# Fitting a helical minibinder to a Deinococcus CHRD domain

The target, a CHRD domain-containing protein from Deinococcus (possibly a single domain of it), posed an awkward chemical problem. Its site was made of strands and loops that mixed small nonpolar patches with exposed backbone, histidines and charges of both signs. A 90-residue minibinder had to cover the greasy parts while satisfying the polar ones. All structures and binding outcomes here were computed, and none was measured.

Target sequence: MMKRNVVLGVVAASVLSACTMMGQPRTLAFKHNPTPADPMAAGTAMVMTKADGMVTTTLTLTGLTPGKTYASHYHAFGPDSNTDPCASNGPVTVGFPPFTADASGRGTTSVTNEMAKIAGDLGAYINVHHGDALSVVPVCAPIKMTKG

Starting binder: ETLAELFEEAVREALETGDPSAVFRRLARRPGPGEAARARGRAILVNVLIEARRDPELRRALRRVRRRARRSRRLRRFLRAVAREYREAR

This is the structural model for those sequences.
């Protein structure tokens, strides 16, 4: 197996590496912060690593304020915690396109970027902010990621 | 077309017309009424500032924009508000 992988492995390891790097999508839940803002806000982040190593992340949110514009950002995990990404005060790394909640309080946004730009060594987290008051952060999704 | 190119086009149009809403329209792609359009425009420009930490071409574009914006008090005020919100995004 290993010696076959070394010789055919230039082509086969490239194919196998591409298949293994196209991992299953990860769906991660948003947790509500201790704030009265948007008390019913909830949702998921679906994280897909593509064969080329780019990462596409799609947010699907419910319980938002209809008609309100939201901003969302990745932050690197750390340094203020090594166990709770959402409490780790990491630097912002990658921003999502802003979105406006529809009449049902639903919103979605997506961003594609390199893993190395998204995450720190321990992973990342995603904050969703009010677009008119970025200090208001109703929900956060913790994401433990391995840097490639 | 890069984010730096879109940003420079938007600011050039705003300086030529005296109307900073051109920045919102170009970067938001879907200008809307009032407060929602302003929030989208600010959020997009915060994303530009995030990317500029890693993108020398975008940093050069931002320096050019800042120099051109010195002739417009309205645009300087807008860009200062964006910078403040960037710090708040942490």
């Amino acid at each position: 197996m290993m010696k076959r992988n070394v010789v055919l492995g230039v082509v086969a390891a490239s194919v196998l590496s591409a298949c293994t790097m196209m991992g299953q999508p990860r769906t991660l839940a948003f947790k509500h912060n201790p704030t009265p803002a948007d008390p019913m806000a909830a949702g998921t982040a679906m994280v897909m690593t593509k064969a080329d190593g780019m990462v596409t992340t799609t947010l699907t949110l419910t319980g938002l304020t209809p008609g309100k514009t939201y901003a969302s950002h990745y932050h690197a995990f750390g340094p203020d915690s090594n166990t709770d990404p959402c409490a780790s005060n990491g630097p912002v790394t990658v921003g999502f396109p802003p979105f406006t909640a529809d009449a049902s309080g639903r919103g979605t946004t997506s961003v594609t970027n390199e893993m190395a730009k998204i995450a720190g060594d321990l992973g990342a987290y995603i904050n969703v902010h009010h677009g008119d008051a970025l200090s208001v952060v109703p929900v956060c999704a913790p994401i433990k990621m391995t840097k490639g | 077309e890069t984010l730096a190119e879109l940003f420079e086009e938007a600011v050039r149009e705003a300086l030529e017309t005296g109307d900073p809403s051109a920045v919102f329209r170009r970067l938001a792609r879907r200008p809307g009424p009032g407060e929602a359009a302003r929030a989208r425009g600010r959020a997009i420009l915060v994303n530009v500032l995030i990317e500029a930490r890693r993108d020398p071409e975008l940093r050069r574009a931002l320096r050019r924009v800042r120099r051109r914006a010195r002739r417009s008090r309205r645009l300087r005020r807008f860009l200062r508000a964006v910078a403040r919100e960037y710090r708040e995004a942490r």

At the start, the binder's third helix made most of the contacts. Its Arg40, Ala43 and Ile44 gathered around target Pro98, and its Ile50 lay against target Val92 and Thr93. Binder Asn47, Arg53 and Arg54 hydrogen-bonded to the target backbone at Phe96, Val92 and Thr93, respectively. From the fifth helix, Glu85 reached target Leu134. Each design was made from, and compared with, the baseline, meaning the best design up to that point. All edits were to the binder.

## 1. Ala39 and Ile50

Benchmarked against the baseline, the design changing alanine 39 to serine and isoleucine 50 to leucine ranked far lower for predicted binding. Ala39 had rested against target Thr69 and Gly131, and Ile50 against Val92 and Thr93. Serine added polarity and leucine moved a branch point, but with no reliable pose for the complex, neither could be singled out.

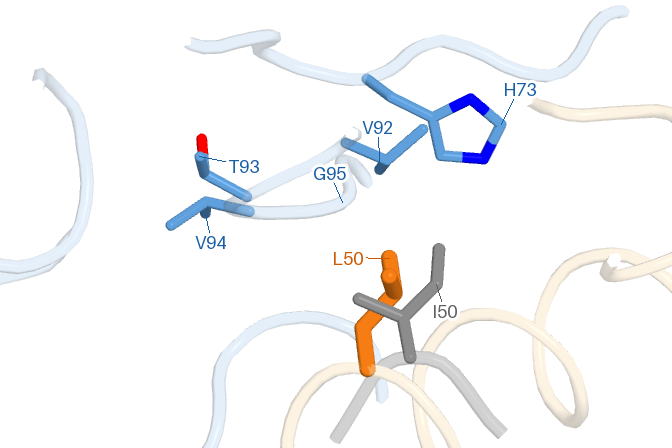
Isoleucine 50 to leucine is shown near target Val92, Thr93 and Val94, with the old side chain gray, the new one orange and target residues blue. Dashes in these pictures mark polar contacts in a single prediction; the text counts only contacts that most of the models share.

## 2. Arg53

For arginine 53 to glutamine, the computed call on binding was flat. Glutamine kept the hydrogen bond to the backbone of target Val92 but gave up arginine's packing there. Elsewhere, binder Ile50 gained contact with target His73, and binder Glu88 with Leu134. The positive charge thus seemed dispensable, though the edit was not carried forward.

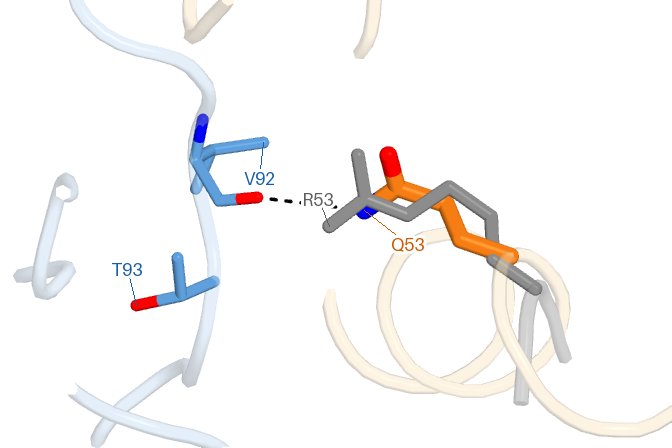
Arginine 53 to glutamine is shown beside target Val92 and Thr93.

## 3. Arg53 and Ala89

With arginine 53 to isoleucine and alanine 89 to asparagine, modelled binding fell far short of the baseline. No dependable pose emerged. Isoleucine could not donate a side-chain hydrogen bond to target Val92, while asparagine added bulk where alanine had grazed target His73, His75, His129 and Leu134. Either could have been responsible.

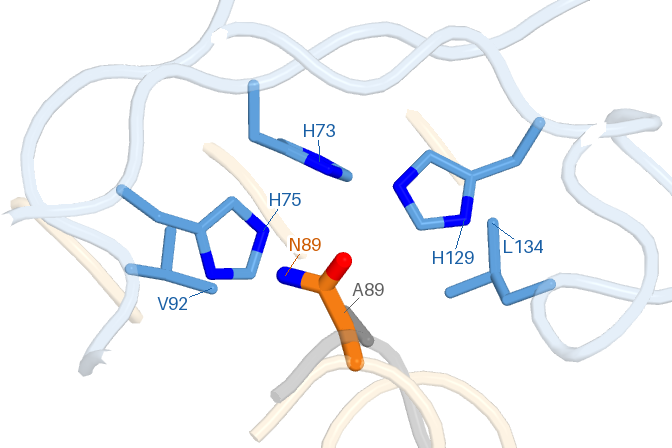
Alanine 89 to asparagine is shown with target His73, His75, His129 and Leu134.

## 4. Ile50 and Arg90

Set against the baseline, isoleucine 50 to leucine with arginine 90 to serine ranked much lower for predicted binding, and the docking became uncertain. Terminal Arg90 had only skimmed target His75 and the stretch from Asn89 to Val92. Leucine's presence in this design and design 1 cast suspicion on reshaping position 50, without isolating it.

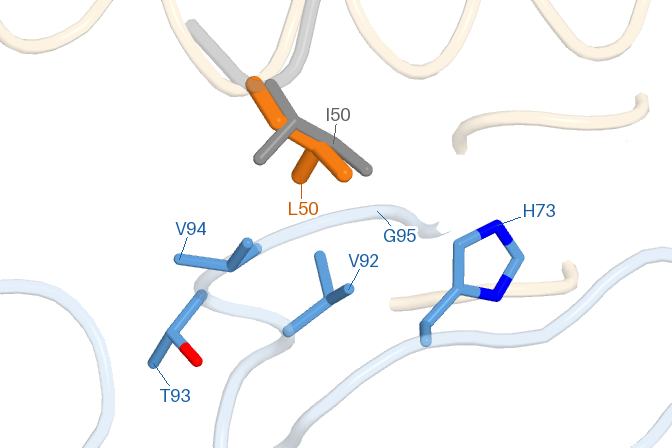
Isoleucine 50 to leucine, laid onto the earlier design's pose, is shown near target Val92, Thr93 and Val94.

## 5. Arg53 and Ala89

The call for arginine 53 to lysine with alanine 89 to proline was that predicted binding went down. The binder could not be placed with confidence. Lysine kept the charge but changed the hydrogen-bonding group offered to target Val92. Proline, which lacks a backbone NH, may have disturbed the helix end near the target's histidines.

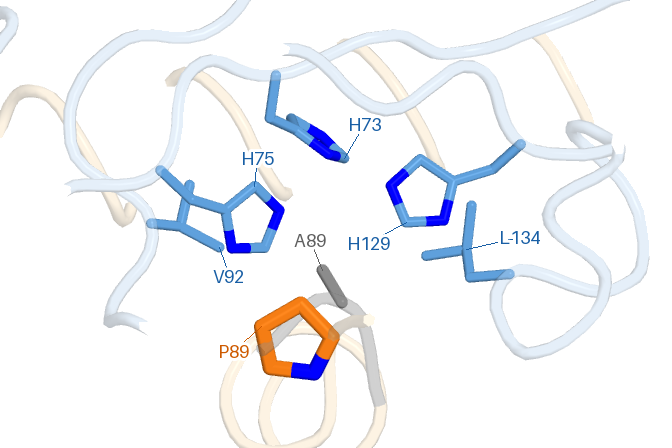
Alanine 89 to proline is shown with target His73, His75, His129 and Leu134.

## 6. Glu51

After glutamate 51 to leucine, computed binding underperformed the baseline by a wide margin. This third-helix glutamate had only brushed target Asn113, yet replacing it with a hydrophobic side chain left no trustworthy pose. So light a contact did not explain the loss.

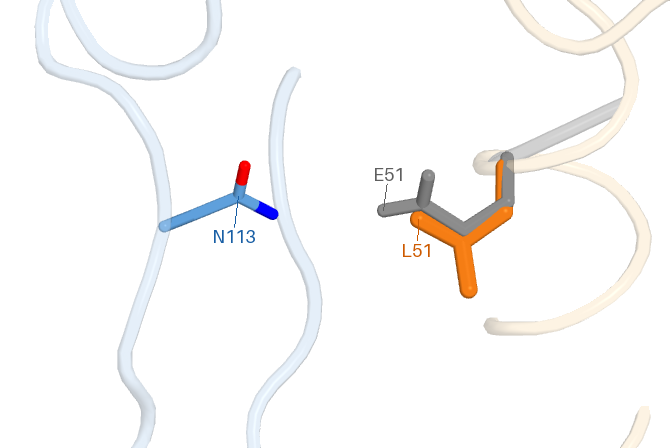
Glutamate 51 to leucine, laid onto the earlier design's pose, is shown beside target Asn113.

## 7. Arg53

Compared with the baseline, arginine 53 to tyrosine ranked far lower for predicted binding. The model found no convincing arrangement to replace the one in which arginine bonded to target Val92. Tyrosine can donate a hydrogen bond, but its rigid ring probably could not reach that backbone as flexible arginine and glutamine had.

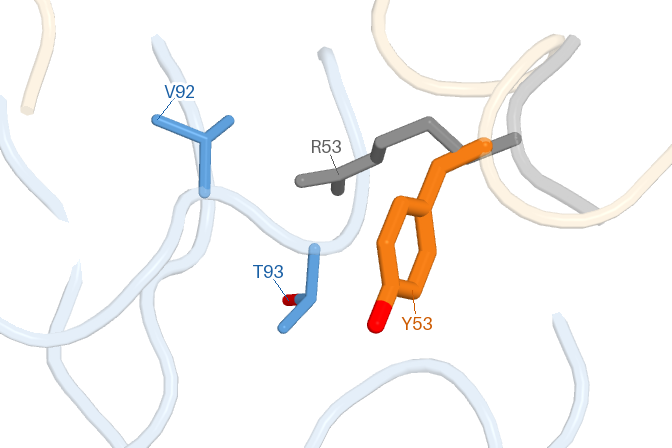
Arginine 53 to tyrosine is shown beside target Val92 and Thr93.

## 8. Glu35 and Ala43

For glutamate 35 to isoleucine with alanine 43 to glycine, the computed verdict was that binding dropped sharply. No reliable pose remained. Isoleucine removed a loop charge that had sat near the like-charged target Asp132, seemingly a relief. Glycine, however, removed the methyl group touching target Pro98 and tends to loosen helices. The effects could not be separated.

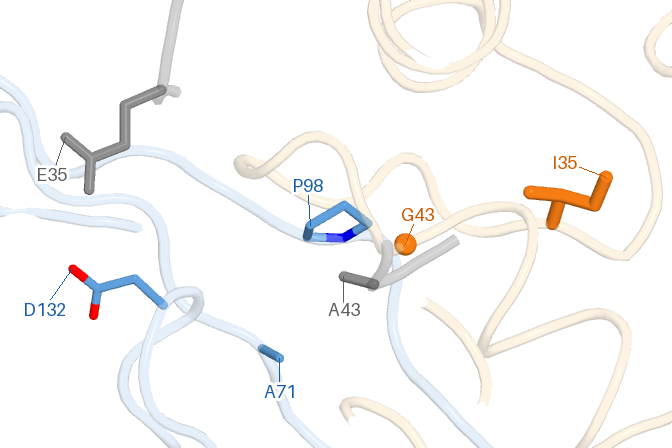
Alanine 43 to glycine and glutamate 35 to isoleucine, laid onto the earlier design's pose, are shown with target Ala71, Pro98 and Asp132.

## 9. Ala39 and Ile50

With alanine 39 to arginine and isoleucine 50 to threonine, expected binding trailed far behind the baseline, and the pose was unresolved. Arginine was much larger than the alanine that had fitted against target Thr69 and Gly131. Threonine kept isoleucine's branching but offered less nonpolar surface to target Val92. Crowding, poorer burial or both were plausible.

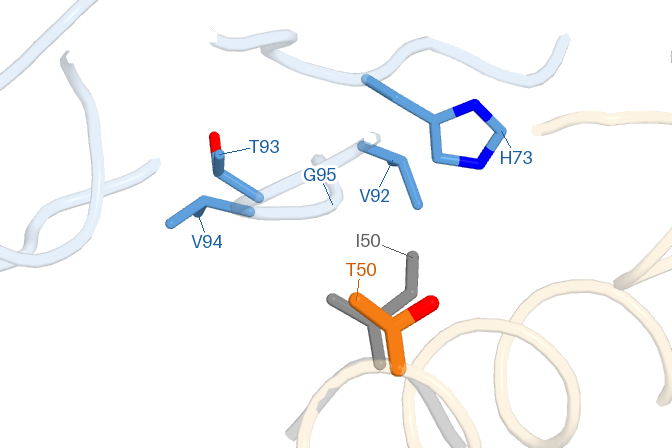
Isoleucine 50 to threonine, laid onto the earlier design's pose, is shown near target Val92, Thr93 and Val94.

## 10. Arg40 and Arg53

Benchmarked against the baseline, arginine 40 to aspartate with arginine 53 to asparagine ranked far lower for modelled binding. The complex had no credible geometry. Aspartate reversed a charge and shortened the side chain that had lain against target Pro98. Asparagine, one carbon shorter than glutamine, may have fallen short of the target's Val92 backbone.

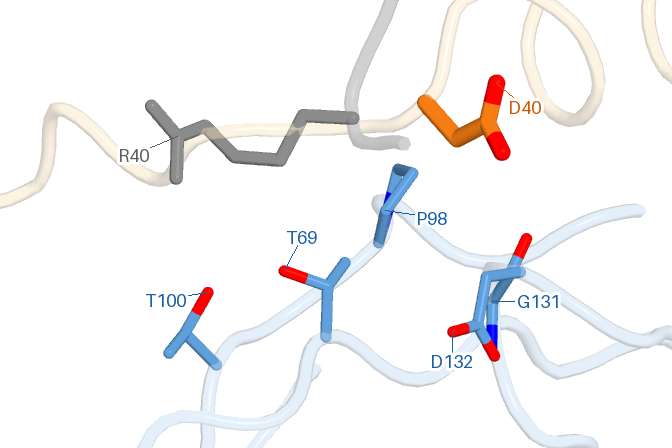
Arginine 40 to aspartate is shown with target Thr69, Pro98, Thr100 and Asp132.

## 11. Glu51

The prediction for glutamate 51 to glutamine was that binding went steeply down. Glutamine preserved size and polarity beside target Asn113, yet the pose again became unreliable. Together with design 6, this suggested that the negative charge mattered, perhaps within the binder's own arginine-rich surface, although no contact established the reason.

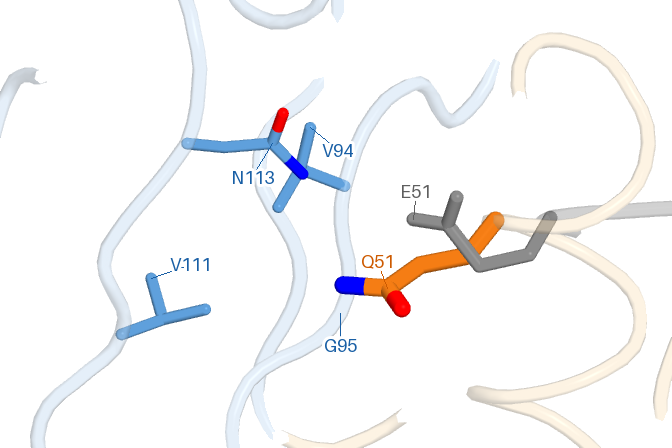
Glutamate 51 to glutamine is shown with target Val94, Gly95, Val111 and Asn113.

## 12. Ala39 and Tyr86

With alanine 39 to aspartate and tyrosine 86 to aspartate, predicted binding underperformed the baseline. Asp39 still met target Thr69, but lost Gly131 and brought a negative charge close to target Asp132. Asp86 lost tyrosine's faint contact with target Val92, and binder Arg53 stopped packing there too. Repulsion and thinner coverage were both candidate causes. The starting design remained the baseline.

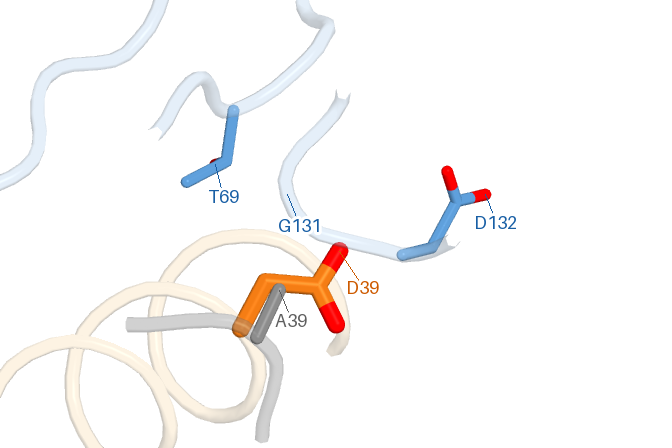
Alanine 39 to aspartate is shown with target Thr69, Gly131 and Asp132.

## 13. Glu85

Set against the baseline, glutamate 85 to aspartate ranked far higher for predicted binding. Both side chains lay against target Leu134, so the contacts alone did not account for the gain. Aspartate carries the same charge on a shorter, less flexible arm, which may have let the fifth helix settle more comfortably against that loop. This design became the baseline.

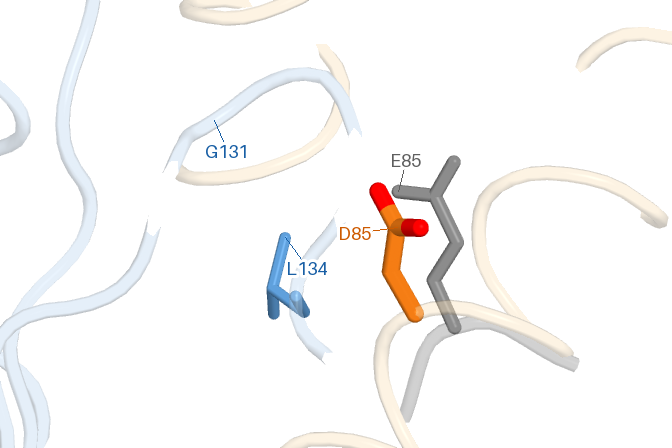
Glutamate 85 to aspartate is shown beside target Gly131 and Leu134.

## 14. Ala36 and Arg53

For alanine 36 to asparagine with arginine 53 to glutamine, the computed call was that binding went up. In its loop, Asn36 only grazed target Thr69, where alanine had grazed Gly67 as well. Gln53 again kept the hydrogen bond to the target's Val92 backbone while giving up the packing.

The surroundings shifted more. Binder Glu35 now lay against target Thr100 and hydrogen-bonded to it, and binder Ile50 reached His73. Binder Arg40 lost its contact with Pro98 and a hydrogen bond it had been making to Thr100, while Ala39 left Gly131. Glutamine alone had been neutral in design 2, but that was before Asp85, so asparagine could not take sole credit. Both edits joined Asp85 in the new baseline.

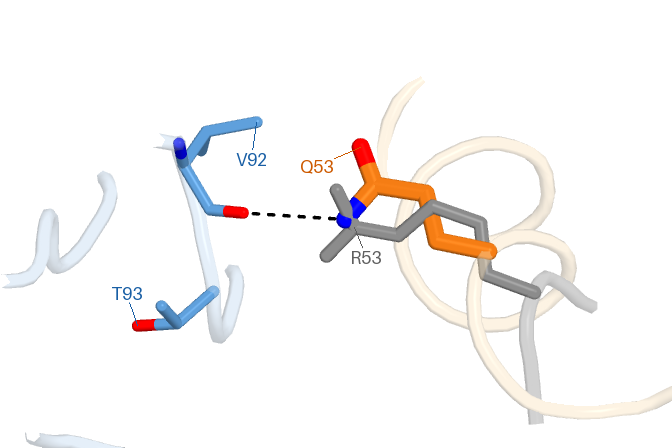
Arginine 53 to glutamine is shown beside target Val92 and Thr93.

## 15. Glu35 and Glu51

With glutamate 35 to tyrosine and glutamate 51 to phenylalanine, modelled binding fell far below the baseline. No secure pose was found. Tyrosine replaced the carboxylate bonded to target Thr100, and phenylalanine removed the charge near target Asn113. The earlier edits at position 51 suggested that the latter might have sufficed.

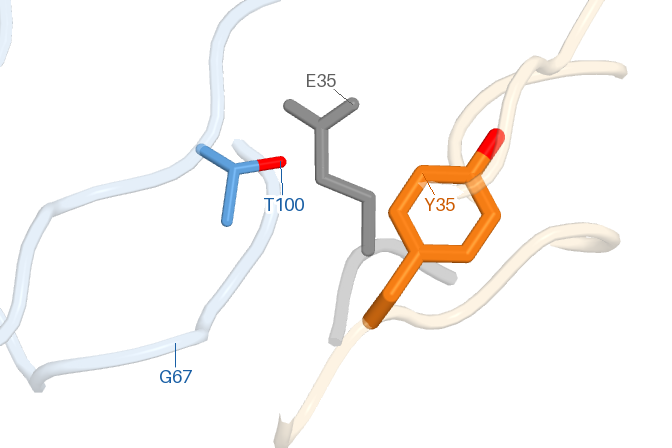
Glutamate 35 to tyrosine is shown with target Gly67 and Thr100.

## 16. Pro31

Compared with the baseline, proline 31 to phenylalanine ranked lower for predicted binding. Neither residue made lasting contact with the target, but binder Glu35 lost both its hydrogen bond and its packing with target Thr100. Proline restricts backbone motion, so it probably helped hold the loop that presented Glu35.

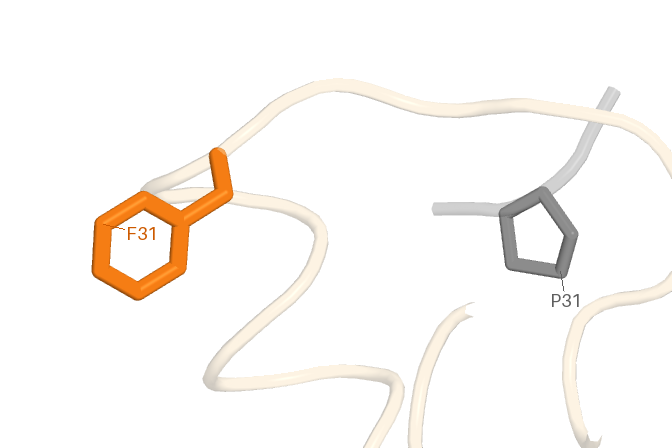
Proline 31 to phenylalanine is shown with the old binder laid onto the new pose and no target residue close enough to draw.

## 17. Asp85

The call for aspartate 85 to glutamate was that predicted binding dropped heavily. The restored glutamate only skimmed target Gly131, Asp132 and Leu134, and binder Glu88 also lost its packing against Leu134. This mirrored design 13 and supported the inference that the shorter acid seated this helix better.

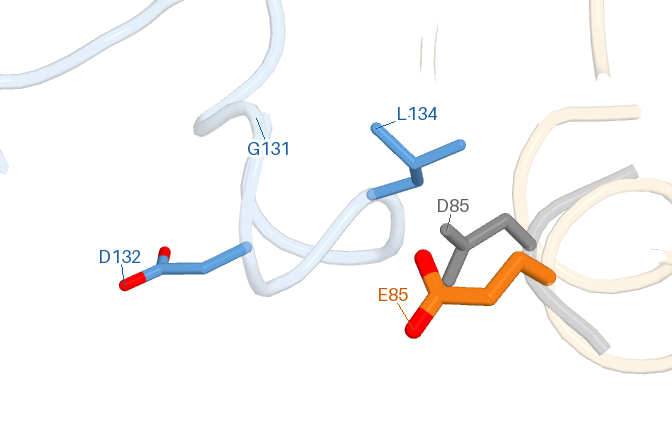
Aspartate 85 to glutamate is shown with target Gly131, Asp132 and Leu134.

## 18. Ala43

After alanine 43 to serine, computed binding underperformed the baseline. Serine still touched target Pro98, so no lost contact explained the decline. Its hydroxyl was probably a poorer match for the nonpolar ring, and serine also favors helices less than alanine does.

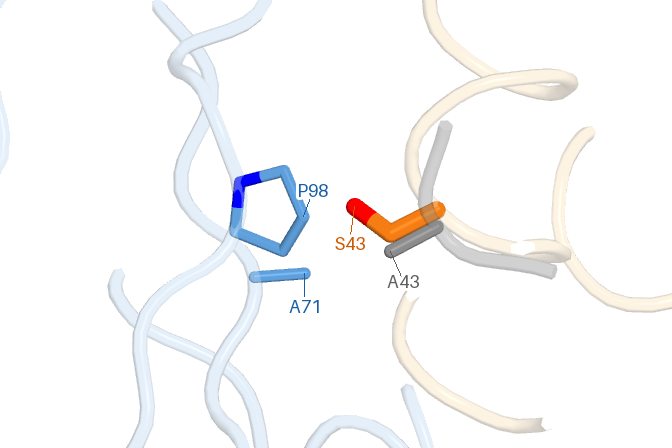
Alanine 43 to serine is shown with target Ala71 and Pro98.

## What this target wanted from a binder

The best design overall was design 14, carrying Asn36, Gln53 and Asp85. It had a confidently modelled interface and ranked far above the start for predicted binding.

Final binder: ETLAELFEEAVREALETGDPSAVFRRLARRPGPGENARARGRAILVNVLIEAQRDPELRRALRRVRRRARRSRRLRRFLRAVARDYREAR

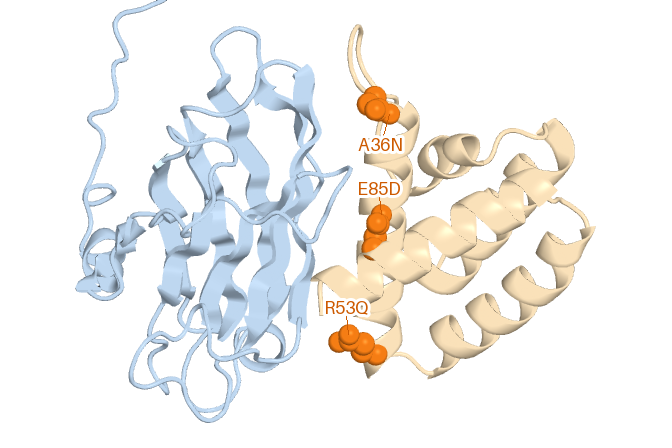
The whole final complex is shown with the target pale blue, the binder pale orange and side chains differing from the start as orange spheres.

Along the third helix, the predictions favored nonpolar packing interleaved with hydrogen bonds to the target's backbone. Small Ala39 met target Thr69, Ala43 and Ile44 covered Pro98, and Ile50 spanned His73 and Val92 through Val94. Binder Asn47 and Arg54, neither of them varied, bonded to the backbone of target Phe96 and Thr93. Position 53 appeared to need a long, flexible donor for target Val92, either glutamine or arginine.

At the edges, the predictions most clearly favored aspartate over glutamate at binder position 85, against target Leu134. Nearby, binder Glu88 bonded to the backbone of Leu134 and Ser135, and the backbone of Ala89 bonded to target His75. In the binder's loop, Glu35 engaged target Thr100, apparently supported by Pro31.

Single edits argued against neutralizing Glu51, replacing Pro31 with phenylalanine, or using tyrosine at 53 or serine at 43. Changes to Ala39, Ile50 and Ala89 were also disfavored, though only in paired edits, as was placing another acid near target Asp132.